# Designing a minibinder for an Enterococcus RCK protein

The target is an RCK N-terminal domain-containing protein from Enterococcus.

Target sequence: MSNYQMNENTLILVGCEGNSEKYYMEILLEADKLVFSKTDLFEEEILEKTFNQKLGKYLESSVLSMDFGTRDVHLLLIQDNDVSLKIKALYKEKLNMIVKVITTPEIEMLAIHHFGLFQKYTNQKKSNWRKPSKFLADELGMKASRIKSKQFIKATFDGDCLVTAIKPTLVKINRSIKEKMTFDWLIF

Starting binder sequence: NKEKELEKLLKRFELYKNLLYQMIFDPDEEGTDLGDEDDREYLAEIIENFINTYEQIKEVKKQ

Every structure and outcome here is computed, and none is measured.

## Candidate 1

Problem: In the binder's first helix, what does changing Lys8 to Gln do?

Solution: Computed binding goes up. Both side chains rest against target Gly116, and salt bridges elsewhere disappear, so the contacts do not explain the gain. Gln8 enters the parent sequence, the best design so far.

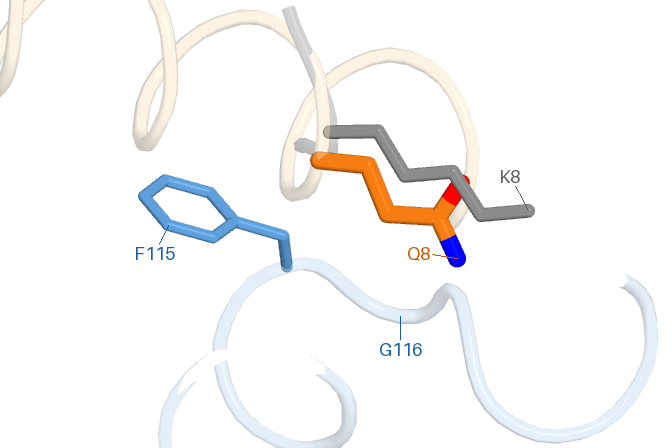
Lys8 to Gln near target Phe115 and Gly116, with the old side chain gray, the new one orange and target residues blue. Each close-up shows one of several predicted models, with close polar atoms joined by dashes; the description keeps to bonds found in a majority of the models.

## Candidate 2

Problem: How does Lys11 to Tyr, one turn along the helix, fare?

Solution: Predicted affinity is far lower, and the parent sequence stays. Lys11 lies against target His114 and Phe115 and hydrogen-bonds to the His114 backbone. The candidate cannot be placed reliably on the target, perhaps because a bulky, rigid ring does not fit here.

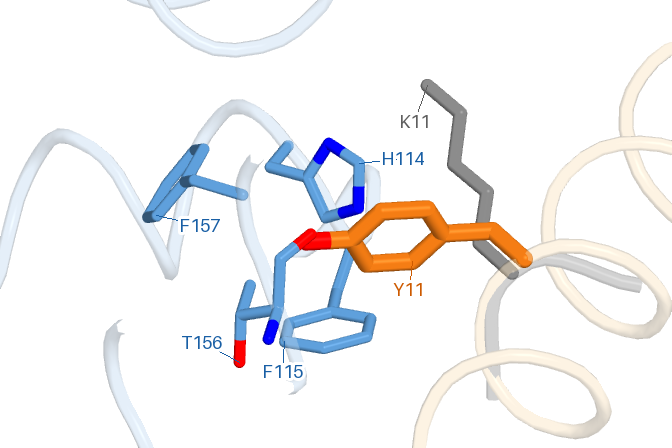
Lys11 to Tyr, overlaid on the parent's pose, near target His114 and Phe115.

## Candidate 3

Problem: What follows from Arg12 to His, also in the first helix?

Solution: The replacement is predicted to destabilize the complex and is dropped. Arg12 touches target Phe115 and Leu140 and engages Glu139 through a salt bridge and a backbone hydrogen bond. Histidine keeps only Phe115, so it may cover this hydrophobic patch less well.

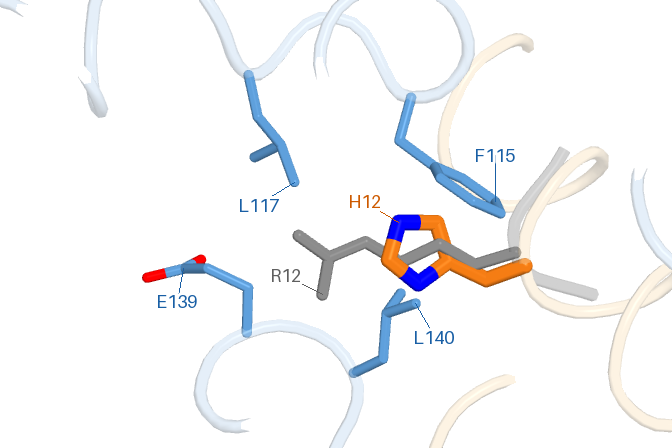
Arg12 to His beside target Phe115, Glu139 and Leu140.

## Candidate 4

Problem: Farther along that helix, what is the effect of Leu19 to His?

Solution: Computed binding goes down, so leucine stays. Leu19 contacts target Met142 and Ala155. Histidine trades Ala155 for target Arg146, to which it hydrogen-bonds, while binder Leu15 and Asn18 also lose interactions with Ala155. A polar ring probably suits this spot less than an aliphatic chain.

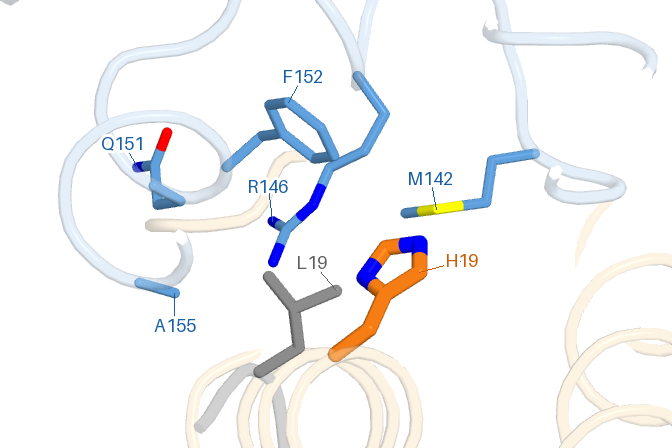
Leu19 to His among target Met142, Arg146 and Ala155.

## Candidate 5

Problem: What happens with Tyr16 to Phe in the first helix and Glu45 to Asp in the second?

Solution: Predicted affinity is about the same, and neither is kept. Without its hydroxyl, residue 16 exchanges a hydrogen bond to the target's Leu140 backbone for contact with Met142, possibly an even trade. Residue 45 only grazes target Gly141 either way.

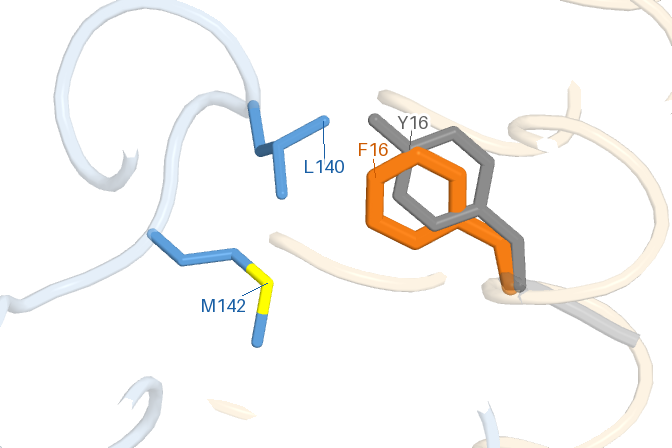
Tyr16 to Phe beside target Leu140 and Met142.

## Candidate 6

Problem: How does the complex respond to Leu15 to Phe in the first helix?

Solution: Computed binding is essentially unchanged, and leucine remains. Leu15 nestles among target Phe115, Leu140, Phe152 and Ala155. Phenylalanine also reaches Met142 and Thr156, but binder Lys11 and Tyr42 lose packing, which may cancel any benefit.

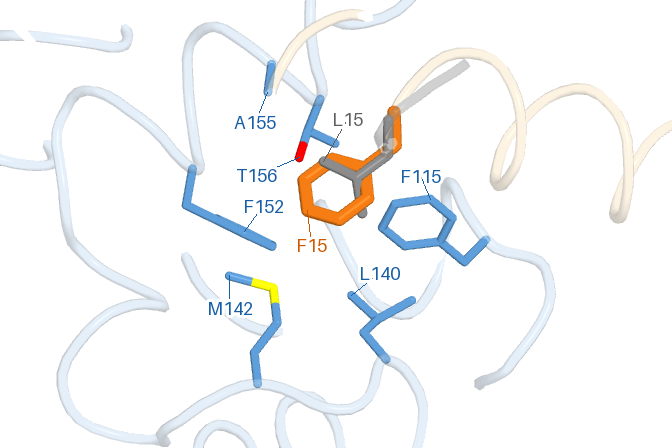
Leu15 to Phe among target Phe115, Leu140, Met142 and Phe152.

## Candidate 7

Problem: What results from pairing Lys11 to Thr with Asn49 to His, in the second helix?

Solution: Predicted affinity holds roughly level, and neither is adopted. Thr11 still touches target His114 and Phe115 but lacks lysine's hydrogen bond, suggesting that bond is dispensable. Asn49 hydrogen-bonds to the target backbone at Leu140 and Gly141, whereas histidine bonds to and leans on Gly141 alone.

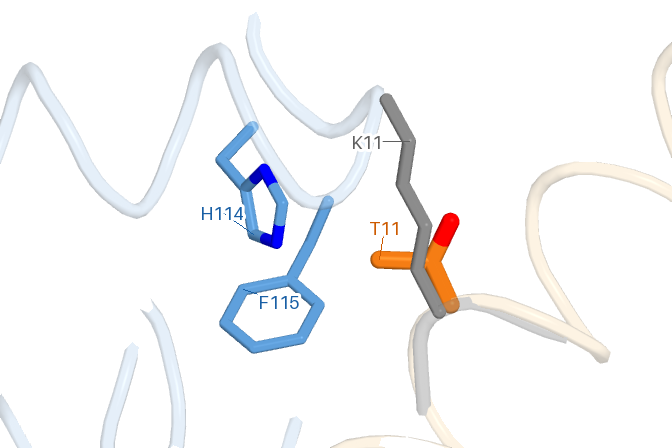
Lys11 to Thr beside target His114 and Phe115.

## Candidate 8

Problem: What do Phe25 to Ala, in the first helix, and Asn49 to Leu do together?

Solution: The pair is predicted to stabilize the complex, and both join the parent sequence. Residue 25 has no lasting target contact before or after. Leu49 gives up asparagine's hydrogen bonds and settles against target Gly141, whose lack of a side chain may allow close nonpolar packing. Neither replacement can be credited alone.

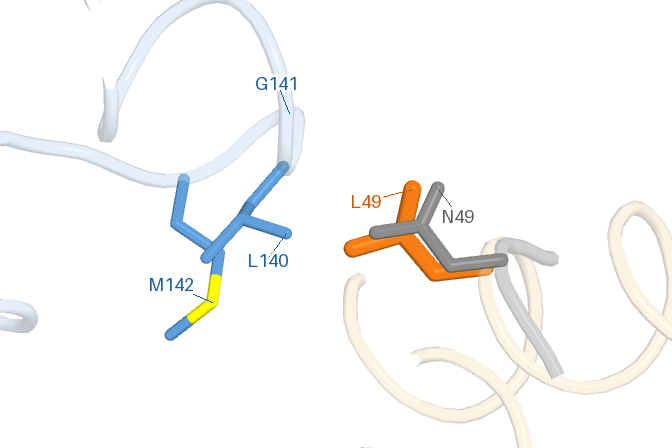
Asn49 to Leu near target Leu140, Gly141 and Met142.

## Candidate 9

Problem: How do Met23 to Gln in the first helix and Tyr42 to Trp in the second fare?

Solution: Computed binding goes down, and both are discarded. Gln23 brushes target Gln151, where methionine has no stable contact. Trp42 retains tyrosine's contacts with target Met142 and Arg146 and hydrogen-bonds to Gln151. However, binder Leu19 loses target Met142, and binder Asp39 loses its salt bridge to target Arg146, which may outweigh the additions.

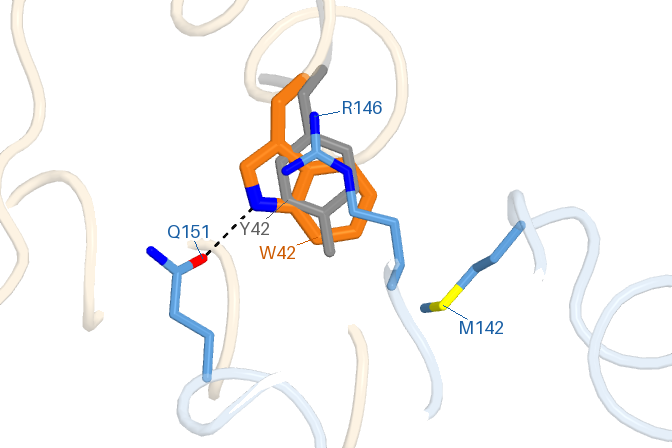
Tyr42 to Trp beside target Met142, Arg146 and Gln151.

## Candidate 10

Problem: What does Tyr42 to Trp do alone?

Solution: Predicted affinity is lower, so tyrosine stays. Either ring touches target Met142 and Arg146, but with tryptophan, Met142 again leaves binder Leu19 for binder Leu15 and Tyr16. The larger ring seems to rearrange nearby packing unfavorably.

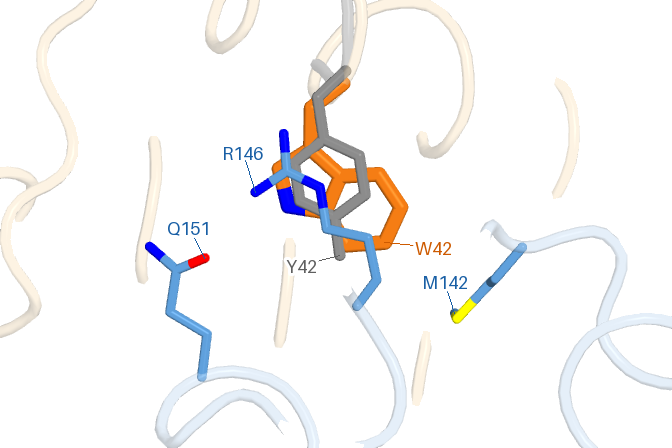
Tyr42 to Trp as a lone replacement, with target Met142, Arg146 and Gln151.

## Candidate 11

Problem: What is the effect of Leu15 to Gln?

Solution: Computed binding goes down sharply, and the parent sequence stands. No dependable bound arrangement emerges. Leucine sits among target Phe115, Leu140, Phe152, Ala155 and Thr156, and burying a polar amide in this largely hydrophobic pocket is probably costly.

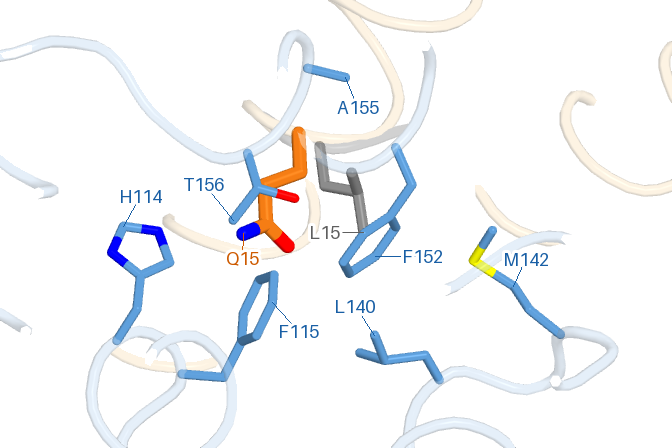
Leu15 to Gln, overlaid on the parent's pose, among target Phe115, Leu140 and Phe152.

## Candidate 12

Problem: What comes of Arg12 to Ile with Gln22 to Met, both in the first helix?

Solution: Predicted affinity is higher, and both are carried forward. Ile12 loses the hydrogen bond to target Glu139 but, unlike histidine, keeps both Phe115 and Leu140. Met22 extends glutamine's contact with target Gln151 to Lys154 and Ala155, and binder Glu30 gains a salt bridge to target Lys154. Better nonpolar coverage is a plausible cause, though each replacement's share is unknown.

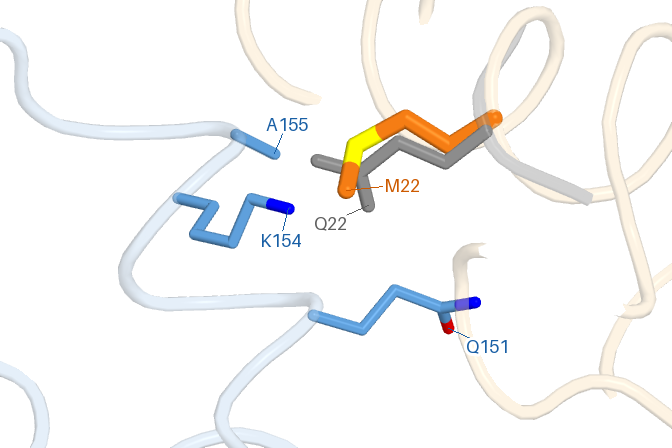
Gln22 to Met beside target Gln151, Lys154 and Ala155.

## Candidate 13

Problem: What happens when Lys11 to Arg accompanies Tyr42 to Trp?

Solution: The combination is predicted to destabilize the complex and is set aside. Both residues keep their target partners, but binder Leu15 loses target Leu140, and the salt bridge from binder Asp39 to target Arg146 breaks. Tryptophan is unfavorable alone in candidate 10, so arginine's role is unclear.

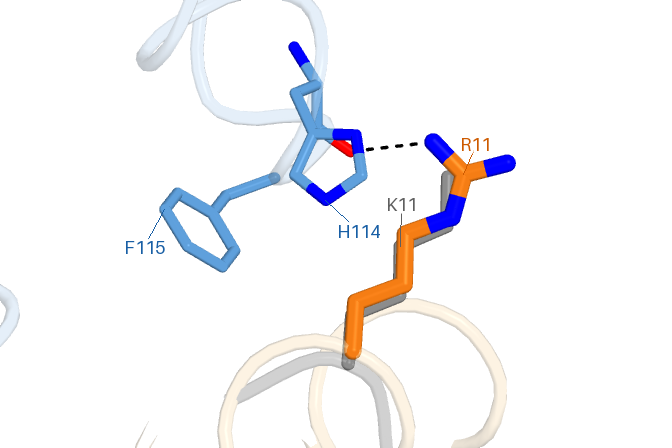
Lys11 to Arg near target His114 and Phe115.

## Candidate 14

Problem: How does Lys11 to Arg fare alongside Met23 to Gln?

Solution: Predicted affinity is much lower, and neither is retained. Arg11 preserves lysine's contacts, while Gln23 turns a glancing touch on target Gln151 into a hydrogen bond. Binder Glu30, in the loop, loses its links to target Gln151 and Lys154, and binder Leu15 again loses target Leu140. Gln23 may compete with the loop, but the two effects cannot be separated.

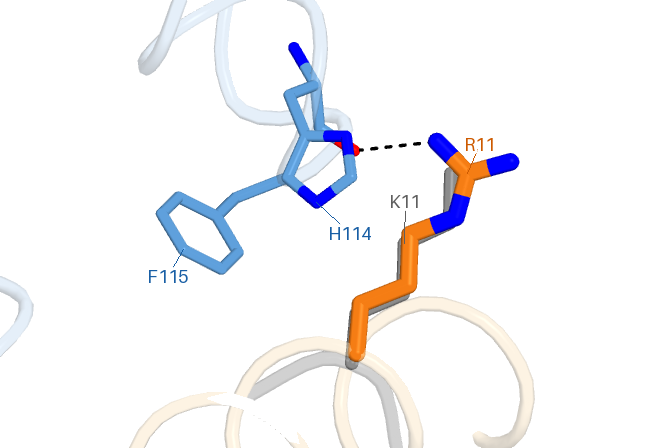
Lys11 to Arg, drawn with target His114 and Phe115.

## Candidate 15

Problem: What do Leu19 to Trp and Tyr42 to Leu do together?

Solution: Computed binding goes down steeply, and the parent sequence is kept. Residue 19 holds target Gln151 and exchanges Ala155 for Met142 and Phe152, while residue 42 keeps target Arg146 but loses Met142. Binder Gln8, Leu15 and Thr32 also lose contacts, suggesting that moving bulk between the helices disturbs the wider interface.

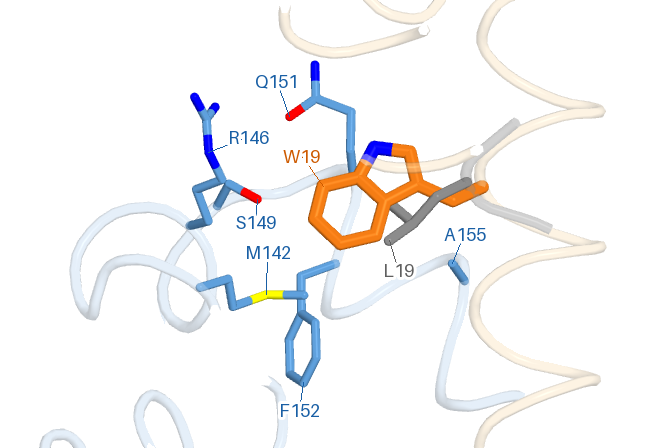
Leu19 to Trp among target Met142, Gln151, Phe152 and Ala155.

## What the target wants from a binder

The best design is candidate 12, with predicted binding far better than the start's. It carries Lys8 to Gln, Arg12 to Ile, Gln22 to Met, Phe25 to Ala and Asn49 to Leu.

Final sequence: NKEKELEQLLKIFELYKNLLYMMIADPDEEGTDLGDEDDREYLAEIIELFINTYEQIKEVKKQ

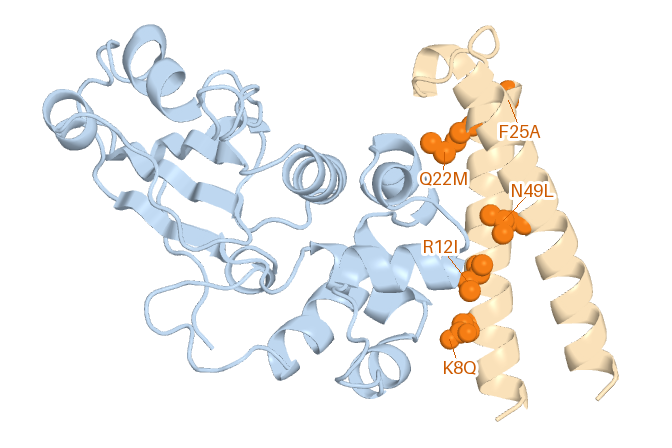
The final complex, with the target pale blue, the binder pale orange and side chains that differ from the start as orange spheres.

The predictions favor a hydrophobic face on the binder's first helix, centered on leucine or phenylalanine at 15 against target Phe115, Leu140, Phe152 and Ala155. Around it, they favor glutamine at 8, lysine at 11 and leucine at 19. Nonpolar Ile12 with Met22, and Ala25 with Leu49, are supported only as pairs.

On the second helix, they favor tyrosine at 42 against target Met142 and Arg146. The best model also has salt bridges from binder Asp39 to target Arg146 and from binder Glu30 to target Lys154, though neither position is varied.

The modelled choices to avoid are tyrosine at 11, histidine at 12 or 19, glutamine at 15, tryptophan at 42, and the pairs Arg11 with Gln23 and Trp19 with Leu42. Preserving the surrounding fit appears to matter more than adding a hydrogen bond or a larger ring.